A binder for this site on an anti-sigma factor antagonist from Alphaproteobacteria faced a mixed chemical problem. Leucine, valine and methionine side chains lay among serines and charged residues, so nonpolar surface had to be covered without leaving polar groups short of partners.

Target sequence: MNLYAESRGGALVVSVNEERLDAAIAIRFKERMREVTSQPGGRVVLDMSQVEFLDSSGLGAVVAVMKSLTPDRRLELAGLTANVERVFRLTRMDSVFVMHENVEAALRAGLRHVG

Starting minibinder, 76 residues: SKPKLDVDAVDFSDPEAVDKLVASGKYDSREILEEALKVAKERGDSEPFRRQMQAMIFNGVDLPLVNEGIRYLESQ

Predicted starting complex, target first:
């Protein structure tokens, strides 16, 4: 399960280097997210721009990660592809997450919260 | 006889409301989703169905069934 994490602009940017986030990798995704977020830090921006497919297990895994980071670190999403964004919308999960057009937009929004 | 579930009257975005409904022992989340799906198919109104899926995903309940619901809506 391929994640790449990098601190940028006061956030931890985690890139999901997988085409599919589904039941086959949902447990590994949660494990890898726990590993890459083990260091203390600010908010976490999940870059999903390479993810072309999402099912309910994958979406549930993203929610589980959000809950595990709350309240100390916020999970925000960036770069959802059209198919993935549709799944969020169909399940009304788009009302649960802060979602950005891309990582750059997420980093600009974070600059408004000094301290 | 069991009471009819009014899926439009339940705020599925409120985990406390869902927990109360499940705690009542009259219905579980699966039964609620199945009734909401029937309403969606009959009326073409998917709002109760989507609200129930949101609650189930948020609480990690019956995710394989939720996935079938997502596939149904995608086919519409």
């Amino acid at each position: 399960m391929n994640l790449y994490a990098e601190s940028r602009g006061g956030a931890l940017v985690v890139s999901v280097n997988e085409e599919r986030l589904d039941a086959a990798i949902a447990i590994r995704f949660k494990e890898r997210m726990r590993e890459v977020t083990s260091q203390p830090g600010g908010r976490v921006v999940l870059d999903m721009s390479q993810v072309e497919f999402l099912d309910s297990s994958g979406l549930g895994a993203v929610v589980a990660v959000m809950k595990s980071l709350t309240p100390d670190r916020r999970l925000e999403l960036a770069g959802l592809t059209a198919n993935v964004e549709r799944v969020f919308r169909l399940t009304r999960m788009d009302s649960v997450f802060v979602m950005h057009e891309n990582v750059e937009a997420a980093l600009r929004a974070g600059l408004r919260h000094v301290g | 006889s069991k009471p009819k579930l009014d899926v439009d009257a339940v705020d599925f975005s409120d985990p406390e409301a869902v927990d109360k409904l499940v705690a009542s022992g009259k219905y579980d989340s699966r039964e609620i989703l199945e009734e909401a799906l029937k309403v969606a198919k009959e009326r073409g109104d998917s709002e109760p169905f989507r609200r129930q899926m949101q609650a189930m995903i948020f609480n990690g309940v019956d995710l394989p069934l939720v996935n079938e619901g997502i596939r149904y809506l995608e086919s519409q």

All structures and binding effects were computed, and none was measured experimentally. Each design was made from the best one so far, the incumbent, and compared with it. Residues belong to the binder unless labelled as the target's.

## Design 1

Arg51→Pro, Gln54→Arg and Glu74→Ser came first. Arg51 lay against target Arg92, while Gln54 hydrogen-bonded to the target's Arg92 backbone and Ser95; Glu74 made only glancing contacts. The variant was predicted to engage the target far less strongly than the incumbent did.

Pro51 lost contact, and Arg54 gave up the backbone bond. Proline, which lacks an amide hydrogen, may also have disturbed binder helix 3.

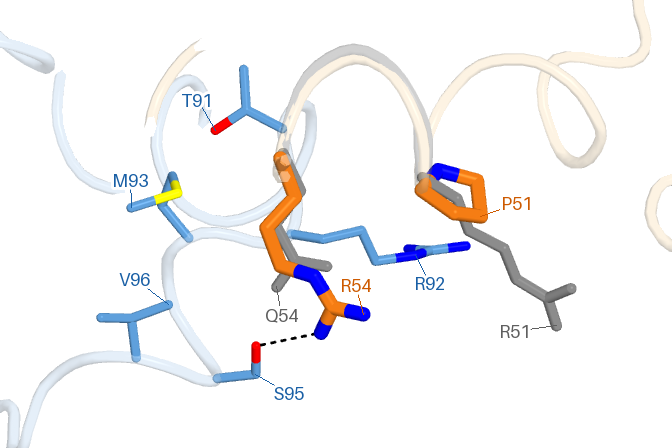
Gln54→Arg and Arg51→Pro are shown near target Arg92, Met93 and Ser95, with old side chains gray, new ones orange and target residues blue. In every panel, a dashed line is a polar contact in that particular model; the description keeps to bonds found in a majority of the models.

## Design 2

This design combined Glu47→Gln, Arg50→Pro, Phe58→Tyr and Arg71→Phe. Glu47 formed a salt bridge with target Arg92, Arg50 rested on target Leu90 and Arg92, Phe58 met target Lys67, and Arg71 grazed target Phe53. The computed outcome was a large loss.

Tyr58 reached target Val63 and Met66, but the salt bridge vanished and Pro50 left target Leu90. Another proline in helix 3 was a plausible cause.

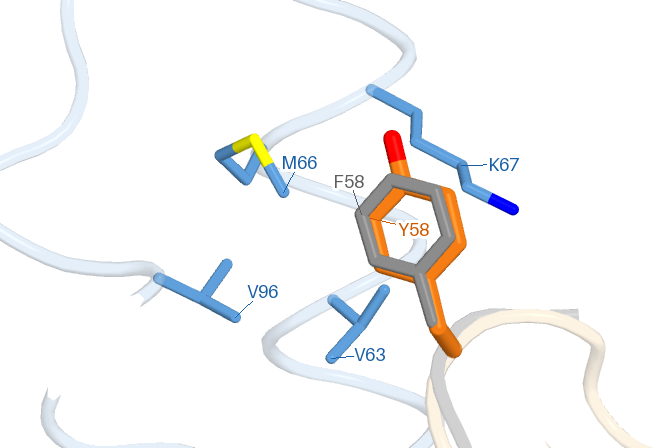
Phe58→Tyr is shown with target Val63, Met66 and Lys67.

## Design 3

The substitutions were Leu37→Ala, Arg50→Phe, Ile57→Leu and Arg71→Glu. Leu37 lay outside the interface, whereas Ile57 nestled against target Leu59, Thr91 and Met93. The combination was worth a look because it severely impaired predicted binding.

No reliable binding arrangement emerged, so contacts could not explain the loss. Shortening Leu37 might have weakened the binder's own fold.

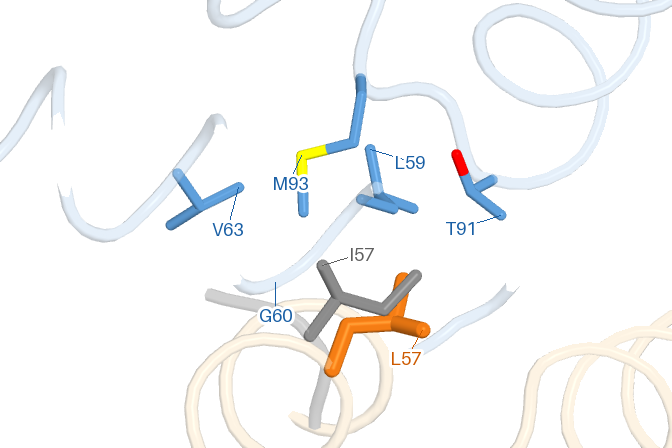
Ile57→Leu is shown with target Leu59, Thr91 and Met93.

## Design 4

Glu47→Gln and Arg51→Glu altered two neighbours of target Arg92, alongside Ile57→Asn at the nonpolar patch and Glu74→Arg at the rim. This variant was expected to bind far less strongly than the incumbent.

Its placement was uncertain. Asparagine probably suited target Leu59 and Met93 poorly, since burying an amide costs hydrogen bonds to water.

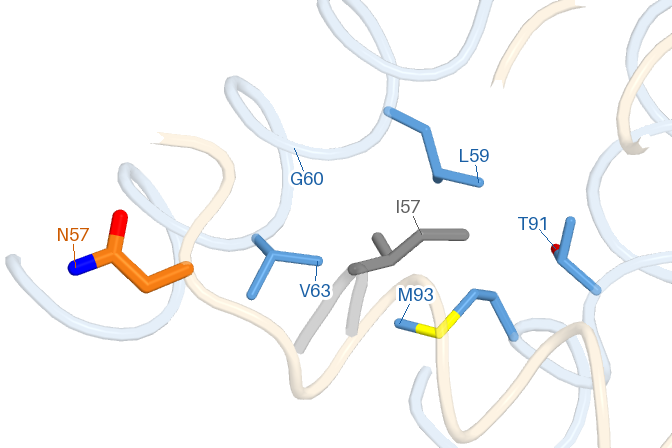
Ile57→Asn is overlaid on the incumbent's pose beside target Leu59, Thr91 and Met93.

## Design 5

Ile57→Asn was next combined with Leu63→Asn and Arg71→Val. The backbone of Leu63 had hydrogen-bonded to target Ser56. Against the incumbent, the predicted outcome was a large loss.

The complex could not be modelled with confidence. Replacing two hydrocarbon side chains with amides may have removed favorable nonpolar burial.

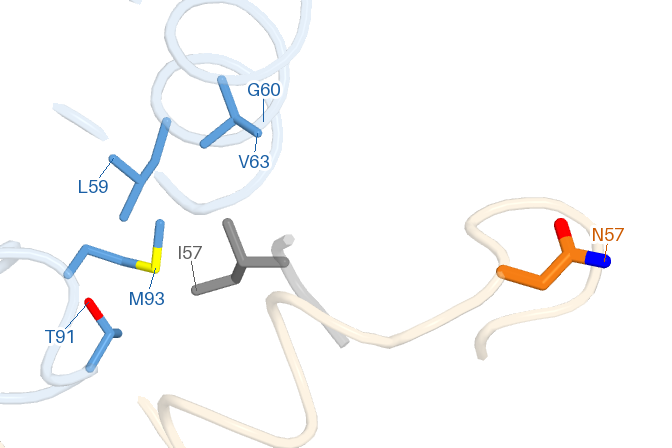
Ile57→Asn is superimposed on the incumbent's pose near target Leu59, Val63 and Met93.

## Design 6

Glu47→Gln, Arg50→Lys and Met53→Leu all fell in helix 3. Glu47 and Arg50 touched target Arg92, and Met53 brushed target Leu90 and Thr91. The set deserved attention because it improved predicted binding, and all three substitutions were carried forward.

Gln47 replaced the salt bridge with a hydrogen bond, Lys50 kept the packing of Arg50, and Leu53 made no lasting contact. Asn67 gained contacts with target Ser56. Lys50 no longer held a positive charge close to target Arg92, so reduced repulsion may have contributed.

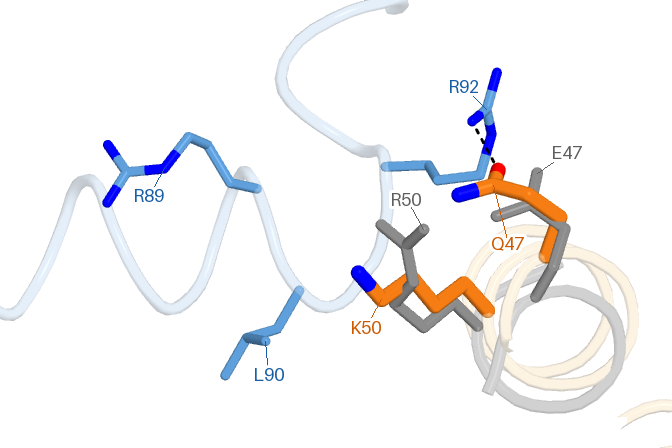
Arg50→Lys and Glu47→Gln are shown with target Arg89, Leu90 and Arg92.

## Design 7

The new incumbent received Phe58→Glu, Ile70→Leu and Glu74→Asp. Phe58 now covered target Val63, Met66 and Lys67, Ile70 touched target Thr91, and Glu74 skimmed target Leu90. The variant was predicted to engage the target much less strongly.

No dependable pose was found. A carboxylate may have been costly on the largely nonpolar surface that the ring had covered.

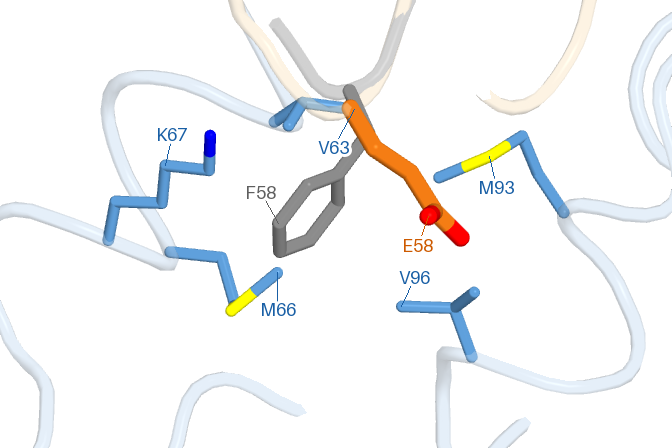
Phe58→Glu is shown with target Val63, Met66 and Lys67.

## Design 8

Ala9→Lys changed a loop residue with no steady contact, while Ile57→Val and Phe58→Leu shrank the pair facing the target's nonpolar patch. The computed outcome was a wash, and the incumbent stayed.

Val57 retained target Leu59 and Met93 but lost target Thr91. Leu58 shifted to target Met93 and Val96, keeping its backbone bond to target Lys67. Both positions apparently tolerated smaller hydrophobic residues.

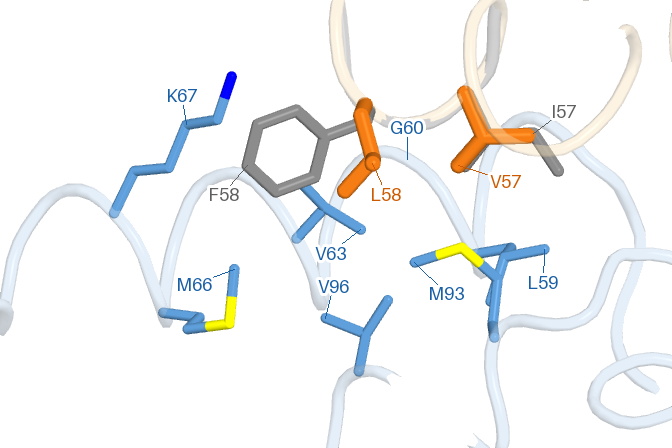
Phe58→Leu and Ile57→Val are shown with target Leu59, Lys67, Met93 and Val96.

## Design 9

Gln47→Phe and Gln54→Thr replaced two hydrogen-bonding partners of target Arg92, together with Ile57→His and Glu74→Ile. The design was instructive because it greatly impaired predicted binding.

Its geometry remained unresolved. Lost hydrogen bonds and a polar ring on the nonpolar patch were both possible causes.

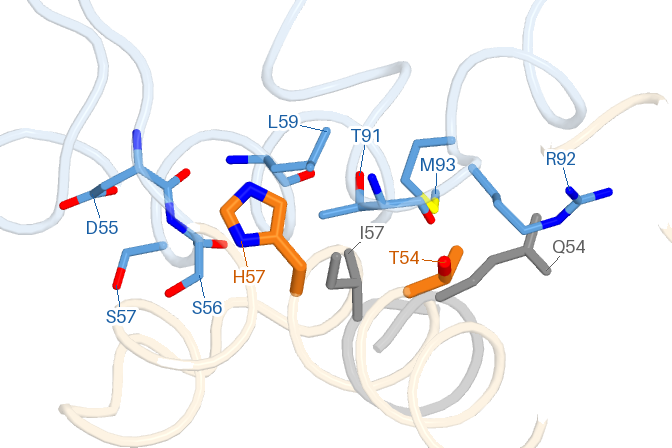
Gln54→Thr and Ile57→His are overlaid on the incumbent's pose near target Leu59, Arg92 and Met93.

## Design 10

Gln54→Glu, Asn67→Gly and Glu74→Asp were made together. Gln54 had hydrogen-bonded to target Arg92 and Ser95, and Asn67 to target Ser56. The variant was computed to bind far less strongly than the incumbent.

Glu54 kept its packing but lost those bonds, and Gly67 scarcely reached target Ser56. Asp74 gained a salt bridge to target Arg86, which apparently could not offset the removal of two amides able to donate hydrogen bonds.

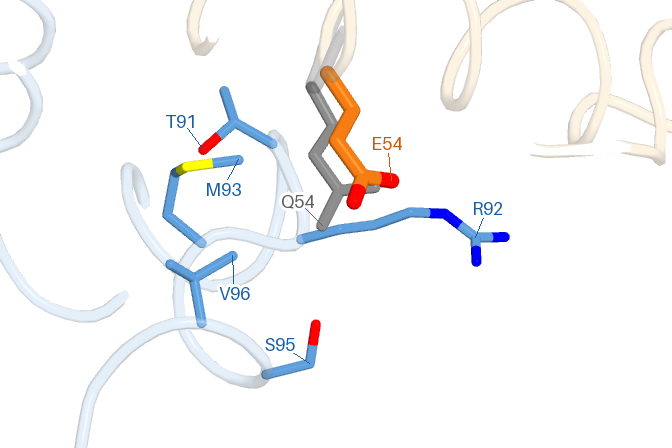
Gln54→Glu is shown with target Arg92, Met93 and Ser95.

## Design 11

The substitutions were Lys50→Phe, Leu53→Met and Arg71→Lys. Of the old residues, only Lys50 made steady contact, with target Leu90 and Arg92. The predicted outcome relative to the incumbent was a loss.

Phe50 settled against target Thr91 and Arg92, and Gln47 lost its hydrogen bond. The bulky ring may have disrupted the arrangement around that arginine.

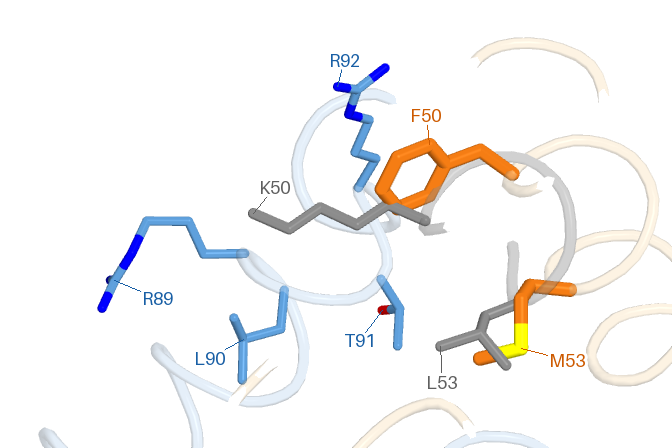
Lys50→Phe and Leu53→Met are shown with target Leu90, Thr91 and Arg92.

## Design 12

Arg51→Lys, Ile57→Val and Val66→Phe changed residues touching target Arg92, the nonpolar patch and target Ser56, respectively. The trio merited a look because it sharply weakened predicted binding.

No trustworthy pose resulted. Since Val57 had been tolerated in design 8, crowding by Phe66 or the change at position 51 seemed likelier causes.

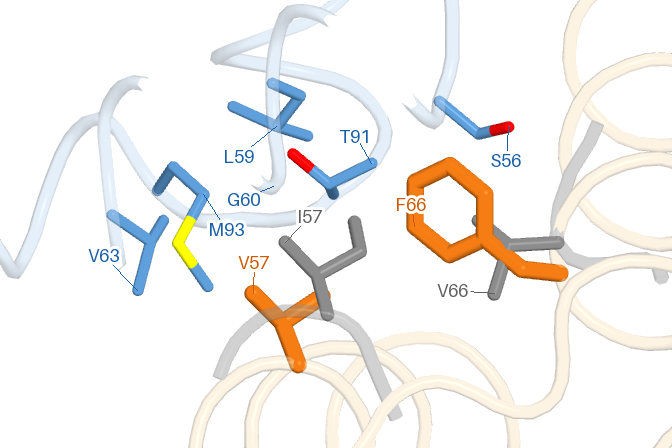
Ile57→Val and Val66→Phe are shown with target Ser56, Leu59 and Met93.

## Design 13

Phe58→Tyr accompanied Pro64→Ala and Leu73→Pro. Pro64 had grazed target Ser56, and Leu73 had leaned on target Leu90. The variant was expected to engage the target far less strongly than the incumbent did.

Its contacts could not be assigned reliably, but Pro73 could have both distorted helix 4 and removed nonpolar packing.

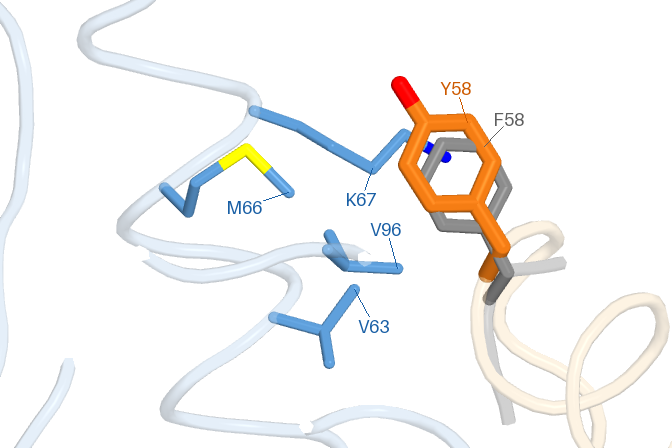
Phe58→Tyr is shown beside target Val63, Met66, Lys67 and Val96.

## Design 14

Gln54→Ile, Phe58→His and Leu63→Phe replaced residues whose partners included target Ser95, Lys67 and Ser56, respectively. The computed binding outcome was a large loss.

The binder could not be placed with confidence. Isoleucine's inability to reproduce the side-chain hydrogen bonds of Gln54 offered one explanation.

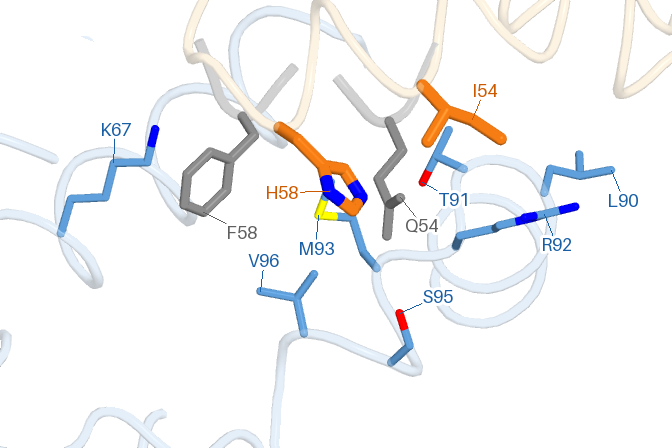
Phe58→His and Gln54→Ile are shown with target Lys67, Arg92, Met93 and Ser95.

## Design 15

Asp19→Leu and Arg43→Gln, in helices 1 and 2, replaced residues with no steady target contact and were joined by Ile57→Val. The set was worth a look because it improved predicted binding, and it became the incumbent.

Leu19 and Gln43 stayed off the target, Val57 touched target Leu59 and Met93, and Phe58 lost target Met66. These contacts did not explain the gain; an effect within the binder was possible.

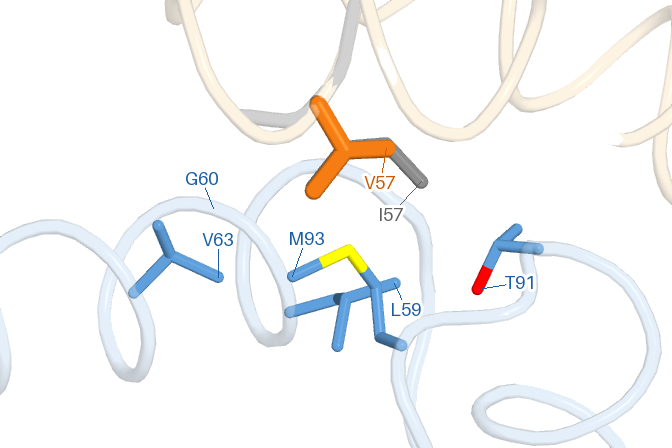
Ile57→Val is shown with target Leu59, Thr91 and Met93.

## Design 16

Asp14→Ser and Pro15→Ser changed residues outside the interface, while Leu63→Pro and Asn67→Asp changed two partners of target Ser56. The variant was predicted to bind more strongly than the incumbent, and all four substitutions were kept.

Ser15 added a hydrogen bond to target Arg92. Pro63 preserved the backbone bond to target Ser56, and Asp67 bonded to both the backbone and side chain of that serine. These gains may have outweighed placing Asp67 near the like charge of target Asp55.

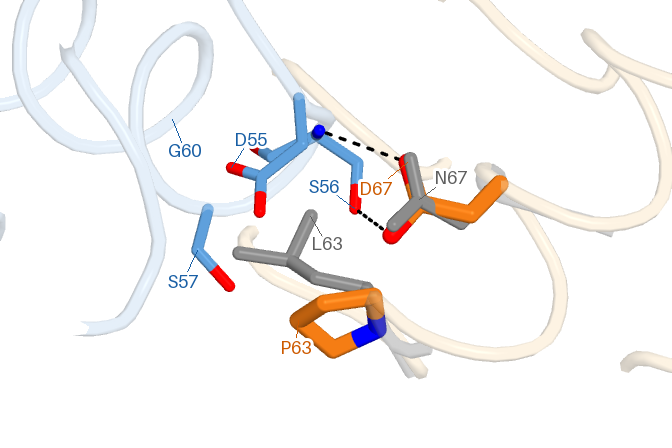
Asn67→Asp and Leu63→Pro are shown with target Asp55, Ser56 and Ser57.

## What the predictions favored

Design 16 was the best overall, with far better predicted binding than the start. It combined the substitutions of designs 6, 15 and 16.

Final sequence: SKPKLDVDAVDFSSSEAVLKLVASGKYDSREILEEALKVAKEQGDSQPFKRQLQAMVFNGVDPPLVDEGIRYLESQ

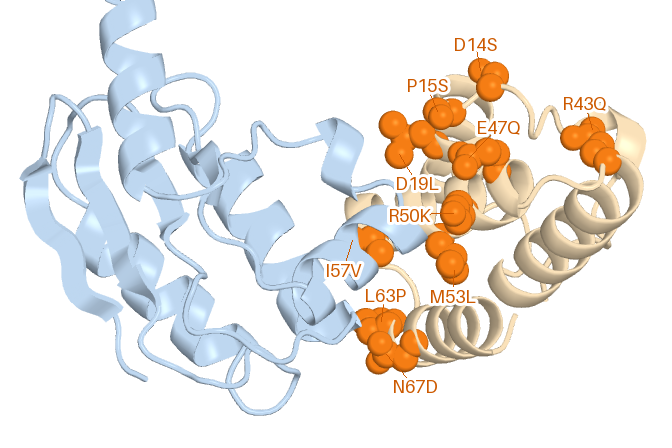
The final complex is shown with the target pale blue, the binder pale orange and side chains that differ from the start as orange spheres.

The predictions favored hydrophobic side chains at positions 57 and 58: valine or isoleucine against target Leu59 and Met93, with phenylalanine, or perhaps leucine, beside it. Ile70 and Leu73 extended the packing to target Thr91 and Leu90.

Around target Arg92, they favored neutral hydrogen-bonding partners, namely Ser15, Gln47 and Gln54, the last also reaching target Ser95. Flexible Lys50 and Arg51 packed alongside. Target Ser56 was best served by the backbone at position 63, compact Val66 and a hydrogen-bond acceptor at 67, while Glu74 paired with target Arg86 at the rim.

Predicted losses accompanied polar residues at 57 or 58, replacement of Gln54, phenylalanine at 50 or 66, glycine at 67, and proline at 50, 51 or 73, although proline was accommodated at 63. Because substitutions came in groups, these individual preferences remained inferences.